# Shaping a helical minibinder against an IS110 family transposase

A surface of exposed strands and long, flexible lysines poses an awkward chemical problem. Its charged and polar groups are already well served by water, and a binder must make up for the water it displaces. The site considered here, on an IS110 family transposase from Gammaproteobacteria, is such a surface, with only a little nonpolar area.

Target sequence, possibly one domain of the protein: MMYFTGIDISKNKIDVCWLRDAHKGKKKSKVLKNNADGHQALAKWLLDNIKAKPEQVIVTLEPTGVYHEALMYFLYDHGFKLYLVNSGYAKKYAQAINLTHKTDKSDAFMLANYGCAQQGKIEFWKPEPIEVRELNALLRRLDALEADYKRELNRLDSSEFGLSSERVVMSLKDMIQALEAEIKKLTEDIDDHINRNPELKNNRKLLGSIPGIGSAFYRES

Starting minibinder, 63 residues: MSIEKLQEIVEEYLEDLVTVFILFIEDAAKSGNVEKIRKLYKETLENVKEQTEDFIEEVEENL

Computed backbone of the complex, before any changes:
Amino acid sequence: MMYFTGIDISKNKIDVCWLRDAHKGKKKSKVLKNNADGHQALAKWLLDNIKAKPEQVIVTLEPTGVYHEALMYFLYDHGFKLYLVNSGYAKKYAQAINLTHKTDKSDAFMLANYGCAQQGKIEFWKPEPIEVRELNALLRRLDALEADYKRELNRLDSSEFGLSSERVVMSLKDMIQALEAEIKKLTEDIDDHINRNPELKNNRKLLGSIPGIGSAFYRES
Amino acid sequence: MSIEKLQEIVEEYLEDLVTVFILFIEDAAKSGNVEKIRKLYKETLENVKEQTEDFIEEVEENL
Repeated sequence: MMYFTGIDISKNKIDVCWLRDAHKGKKKSKVLKNNADGHQALAKWLLDNIKAKPEQVIVTLEPTGVYHEALMYFLYDHGFKLYLVNSGYAKKYAQAINLTHKTDKSDAFMLANYGCAQQGKIEFWKPEPIEVRELNALLRRLDALEADYKRELNRLDSSEFGLSSERVVMSLKDMIQALEAEIKKLTEDIDDHINRNPELKNNRKLLGSIPGIGSAFYRES
Repeated sequence: MSIEKLQEIVEEYLEDLVTVFILFIEDAAKSGNVEKIRKLYKETLENVKEQTEDFIEEVEENL
């Protein structure tokens, strides 16, 4: 038997709602701090009240910038089941079944009901493997540096045809050289990361064997 | 309903209210803007209302 909860999360605060009886709209709610102590208190509160194993507790959340990430990893590591959903769809669902007609209901309550309705229709969230997450972070940083590099190259190119300050040209050249060095270093770090992780290493080798795609996965520019 | 059970329910409710107001105080102190403080206060009142409804329901269930 599965139990349904919803969490509305912000920078400093966690609003949790346990759906005690979905048919009768019965609930129990708690407000906690969005920090390590609050995460521990949340897990204790859920298990003390629901009196079930973590694997029987479905927690439905929506993305809230970066503020939900630490809690999601915490709950996953503690055995809870997670749905990460679009809040707009949850609101439309609540409106369609007249869920909010009795009183103004919290977003956590709406998310709990949406998770209950979506049981068996969506997959549980699970974290990407740490090596994939690290690779994606490195690739995003590389893309940003390459964009900066291209912009500085364009500025230098424009300065060759105008009345340019020698000091400005030197500054542009210095920045271009610094960006080249950092791009090279980061590219080496990405290659090392892929080589140290067998699953990623096999995928890079396969992608590198396809003409025109070889460097697209972690493209330098 | 035992006094011990009622005391447990009341203590949980009071703890929940303390947490809600502490969070309001922390956010309001950082705000520096009256309109933001009023918005935070409205959110705080909604949380208080929700916690009070839960409290009343729990008392009724244990009568």

All structures and outcomes described here are computational predictions, and none comes from an experiment.

Two binder helices face the site. On helix 1, V20 and L23 rest against target V31 and K13, respectively, while E12, D16 and E26 pair with target lysines. On helix 2, Q51 and D54 hydrogen-bond to the backbone of target S29, and D54, E58 and E61 form salt bridges. Each trial applies its swaps to the best design so far, called the reference, and is judged against it.

## Trial 1: T19S/Q51H

The T19S/Q51H variant is expected to be a weaker binder than the starting design. Binder T19 originally grazes target V31 and L32, and Q51 bonds to the backbone of target S29. Histidine may be unable to reproduce that bond, but the variant cannot be placed reliably, so its contacts are unknown.

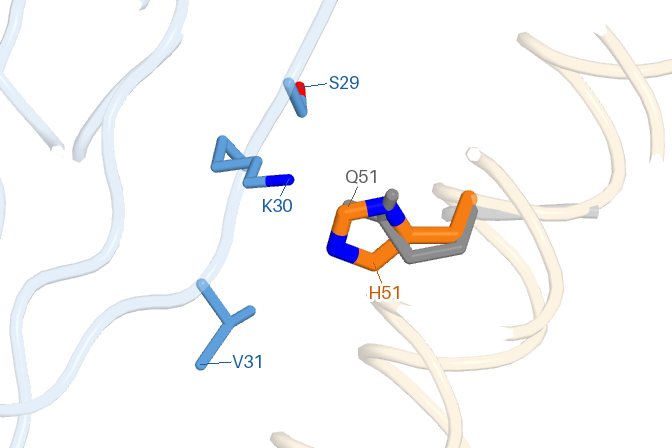
Q51H near target S29, K30 and V31, overlaid on the reference pose, with the old side chain gray, the new one orange and target residues blue. The close-ups each come from a single predicted structure, whose polar contacts are dashed; a bond that most other predictions lack is treated as absent in the text.

## Trial 2: T19N/L23V/D54W/E58T

Together, T19N/L23V/D54W/E58T are predicted to be harmful. Besides altering helix 1 near target K13 and V31, they remove the carboxylates that pair with target K27 and K28. Lost charge pairing is a plausible cause, although no dependable pose is available to confirm it.

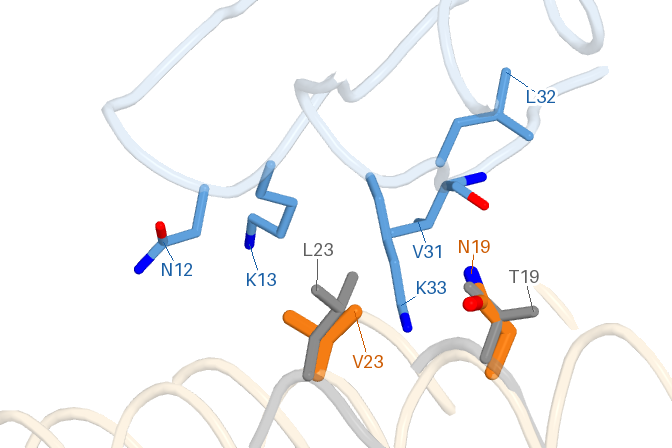
L23V and T19N, overlaid on the reference pose, near target N12, K13, V31, L32 and K33.

## Trial 3: L14V/E50R

L14V/E50R is predicted to be harmless but brings no clear gain, so the reference stays. Binder position 14 makes no lasting target contact in either form. Binder E50 hydrogen-bonds to target S106, whereas R50 leans on that serine and pairs with target D15, perhaps an even exchange.

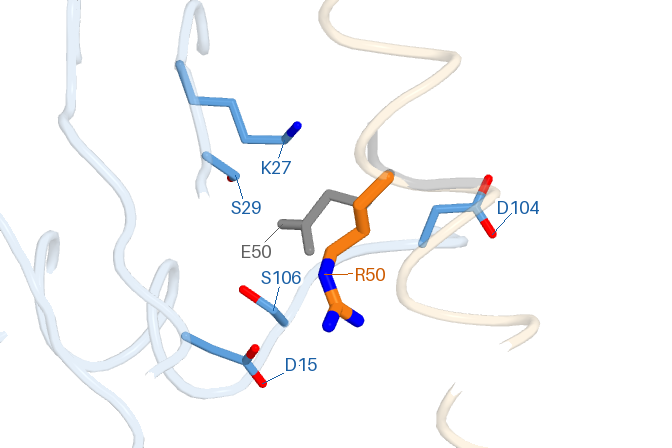
E50R among target D15, K27, S29, D104 and S106.

## Trial 4: E26S/Q51H

A weaker binder is expected from E26S/Q51H. Serine cannot replace the salt bridge between binder E26 and target K33, and the glutamine that bonds to target S29 is again removed. The variant's placement is uncertain, and either loss could be responsible.

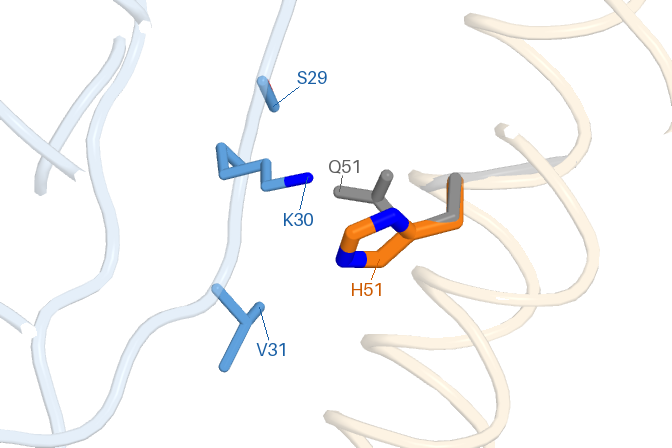
Q51H, overlaid on the reference pose, beside target S29, K30 and V31.

## Trial 5: T19S/L23V

T19S/L23V is predicted to be helpful, and the variant becomes the reference. Where binder L23 lay against target K13, V23 touches target K13, V31, L32 and K33. Binder S19 only brushes the surface. Elsewhere, binder K30 gains a hydrogen bond to target N12, while E58 loses its bridge to target K28.

Smaller side chains may let helix 1 settle closer to the strands. Both swaps appeared in earlier unfavorable combinations, which suggests that their partners there were at fault or that the two work best together.

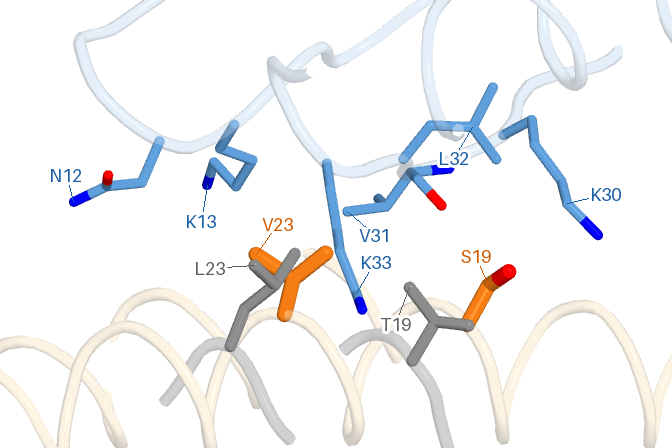
L23V and T19S with target N12, K13, K30, V31, L32 and K33.

## Trial 6: E26M/D54N

With E26M/D54N, the design is expected to be a weaker binder. Neutral residues replace the acids that pair with target K33 and K27, and no trustworthy pose emerges. Asparagine retains roughly the shape of aspartate, so charge may matter, though the methionine confounds that reading.

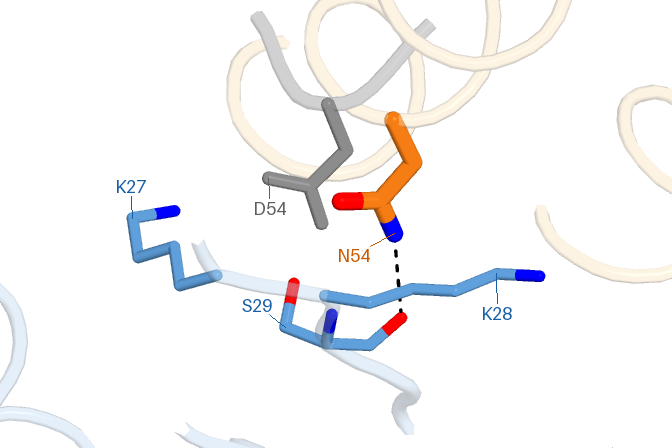
D54N beside target K27, K28 and S29.

## Trial 7: V20K/E53D

V20K/E53D is predicted to be very harmful. In the reference, binder V20 sits against target V31, and E53 lies near the like-charged target D104. The variant has no reliable placement, but lysine probably suits position 20 poorly, bringing positive charge to a nonpolar contact flanked by target lysines.

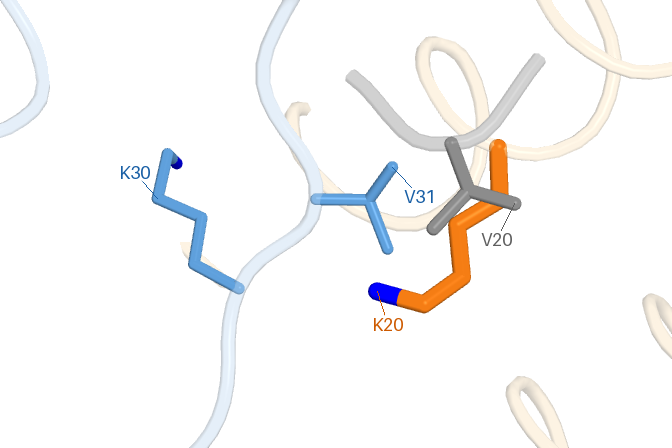
V20K beside target K30 and V31.

## Trial 8: D16N/N47D

The D16N/N47D variant is expected to be a stronger binder, and both swaps are carried forward. Binder position 16 trades its salt bridge with target K30 for a hydrogen bond. Binder D47 keeps the asparagine's contact with target V31 and adds a bridge to target K13. That pairing may outweigh repulsion from the nearby target D15, although neither swap is tested alone.

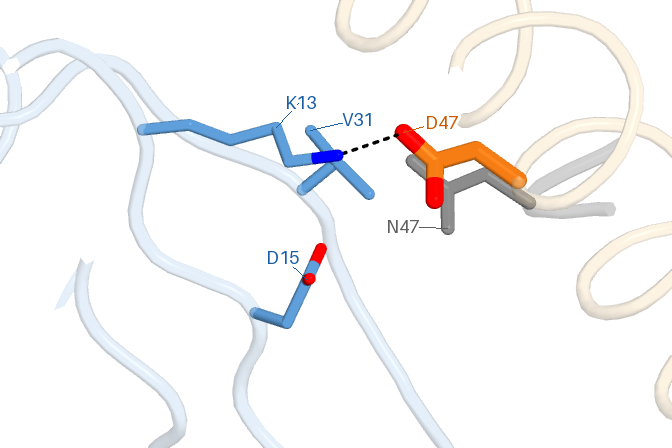
N47D with target K13, D15 and V31.

## Trial 9: Q51H/D54E

Q51H/D54E is predicted to be harmful. Binder Q51 hydrogen-bonds to both the backbone and side chain of target S29, whereas H51 merely rests against it. Binder E54 preserves the aspartate's bonds to target K27 and S29 and adds packing, so histidine is the likelier culprit. Binder S19 also loses a bond to the backbone of target V31.

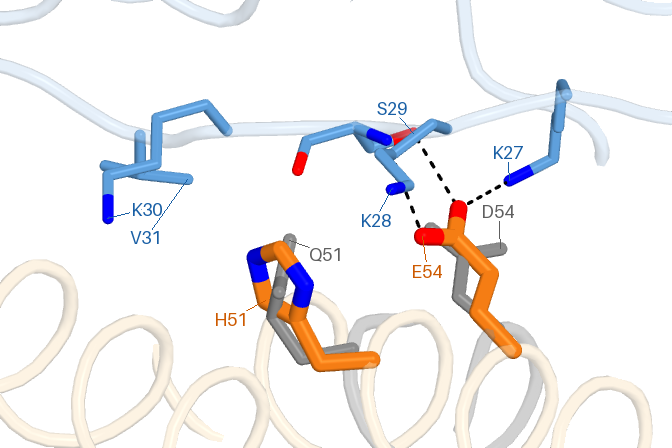
D54E and Q51H along target K27, K28, S29, K30 and V31.

## Trial 10: E26I/D27E/E43M/E57Q

The combination E26I/D27E/E43M/E57Q is expected to give a weaker binder. Binder I26 still touches target K33 but cannot form a salt bridge, and E27 meets target N12 without the former hydrogen bond. Binder M43 loses a faint contact with target K13, and Q57 only skims target K26. The remaining packing apparently fails to compensate for the lost polar bonds.

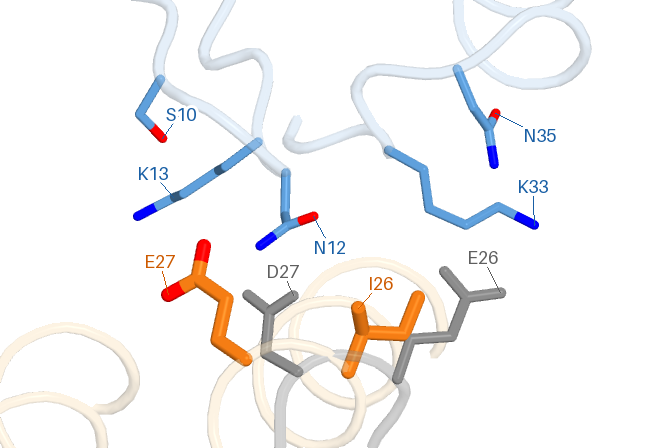
D27E and E26I near target S10, N12, K13, K33 and N35.

## Trial 11: D27Y/D47E

A much weaker binder is expected from D27Y/D47E. Binder Y27 stays against target N12 but gives up the hydrogen bond. Binder E47 keeps the bridge to target K13 and remains near target D15 and V31. These modest contact changes do not explain so large a decline.

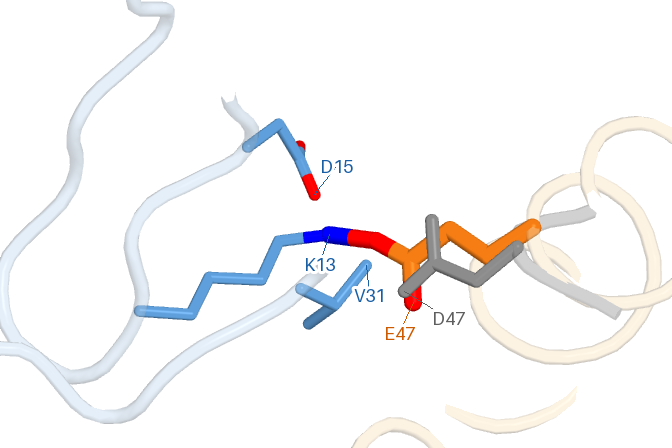
D47E with target K13, D15 and V31.

## Trial 12: E26D/K30D/E50R/D54E

E26D/K30D/E50R/D54E is predicted to be helpful, and all four swaps enter the reference. Binder D26 retains the bridge to target K33. Binder K30 had only glanced off target N12, whereas D30 hydrogen-bonds to it and pairs with target K11, a charge reversal that plausibly suits this loop.

On helix 2, R50 exchanges the glutamate's bonds to target K27 and S106 for a bridge to target D104, leaving like charges close at K27. Binder E54 keeps the aspartate's bonds and adds packing against target K28 and S29. The gain cannot be assigned to any single swap.

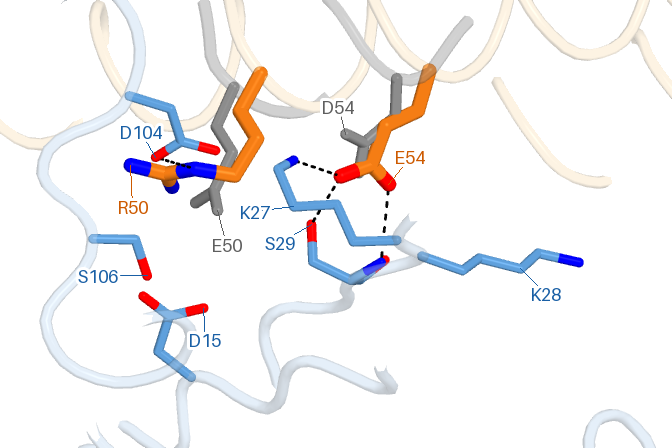
D54E and E50R among target D15, K27, K28, S29, D104 and S106.

## Trial 13: V20L/E54N

The V20L/E54N variant is expected to be a weaker binder. Binder N54 keeps a hydrogen bond to the side chain of target S29 but loses the backbone bond and the bridge to target K27. Binder L20 still meets target V31, yet V23 loses contact with target V31 and K33, possibly because the larger leucine shifts helix 1.

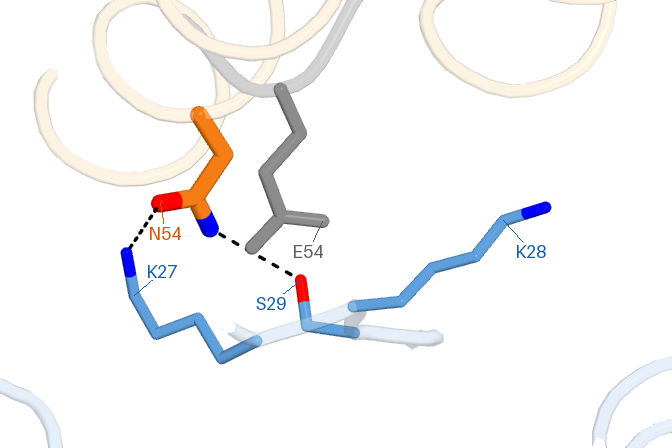
E54N beside target K27, K28 and S29.

## Trial 14: E54W/E61Q

E54W/E61Q is predicted to be harmful. Tryptophan lies against target K28 with none of the glutamate's bonds to target K27 and S29, and binder Q61 forfeits the bridges to target R20 and K26. Aromatic bulk seems a poor substitute for these polar interactions.

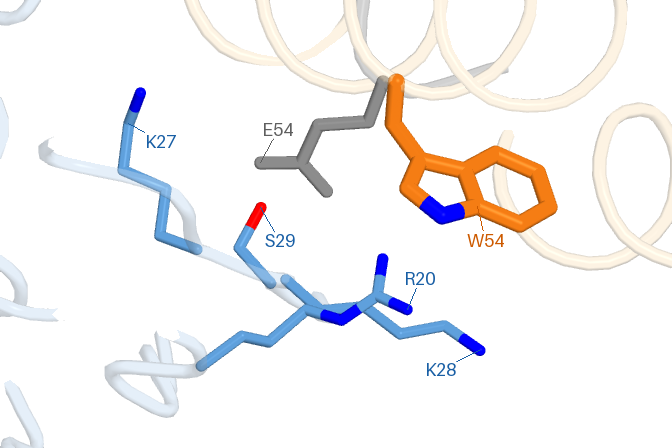
E54W with target R20, K27, K28 and S29.

## Trial 15: E54F/E58R

With E54F/E58R, the design is expected to be a far weaker binder. Phenylalanine cannot make the polar bonds of binder E54, and arginine reverses a charge that paired with target R20. Repulsion may compound the loss, but the variant cannot be positioned with confidence.

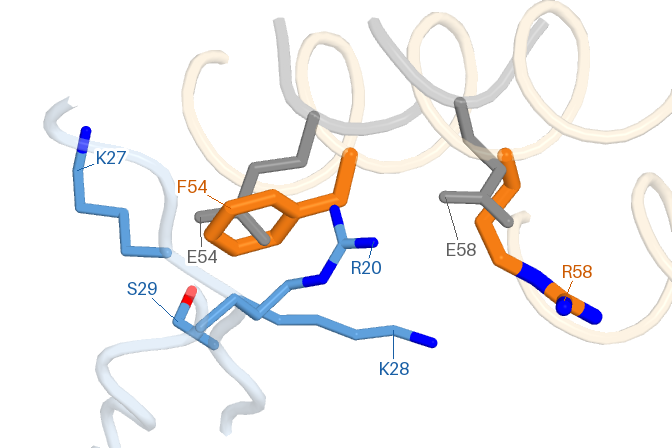
E54F and E58R near target R20, K27, K28 and S29.

## Trial 16: I22A/S31A

I22A/S31A is predicted to be helpful, and both swaps are kept. Binder I22 pressed against target K33, which A22 scarcely reaches, and binder position 31 has no persistent target contact before or after. The contacts do not explain the gain, though alanine's preference for helices may contribute.

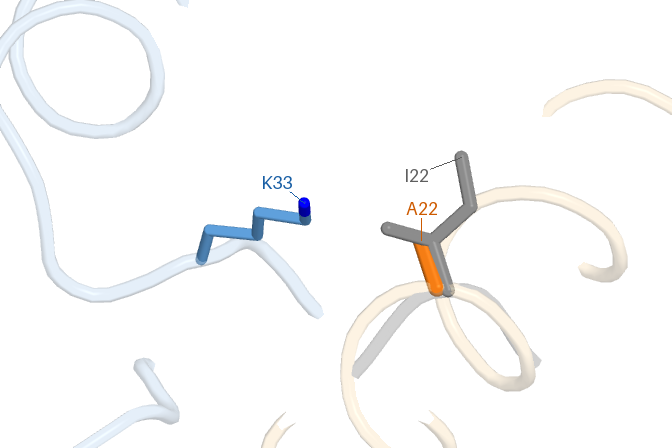
I22A beside target K33.

## The design carrying D16N/T19S/I22A/L23V/E26D/K30D/S31A/N47D/E50R/D54E

The best design overall comes from trial 16 and retains the swaps of trials 5, 8 and 12. It is expected to be a far stronger binder than the start, and its interface is modelled with confidence.

Final sequence: MSIEKLQEIVEEYLENLVSVFAVFIDDAADAGNVEKIRKLYKETLEDVKRQTEEFIEEVEENL

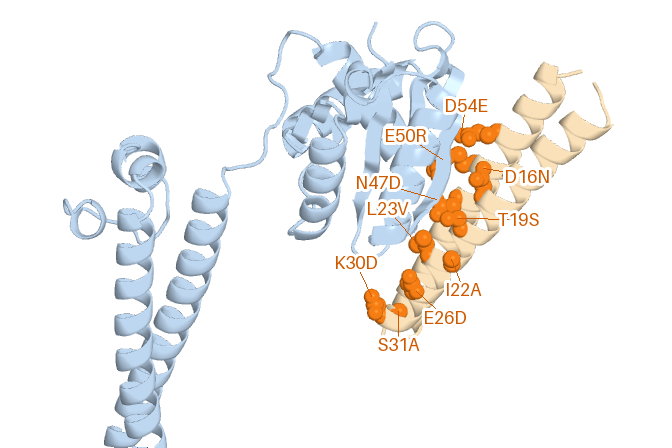
The whole final complex, with the target pale blue, the binder pale orange and side chains that differ from the start as orange spheres.

The predictions favor acidic side chains spread along both helices to meet the target's positive charges. Binder E12, D26, D30 and D47 pair with target K28, K33, K11 and K13, respectively, while E58 and E61 engage the patch formed by target R20 and K26. Acid is not required everywhere: binder N16 hydrogen-bonds to target K30, and R50 pairs with target D15 in the final model.

Around target V31, compact side chains are favored, with binder S19 bonding to its backbone and V20 and V23 supplying nonpolar contact. Well-placed polar groups complete the interface: binder D27 at target N12, Q51 at target S29, and a carboxylate at position 54 that links target K27 and S29.

The predictions disfavor designs with histidine at binder position 51, a neutral or aromatic residue at 54, lysine or leucine at 20, a replacement for D27, or a lost acid at 26, 58 or 61. Because every swap is tested alongside others, these preferences remain inferences from combinations.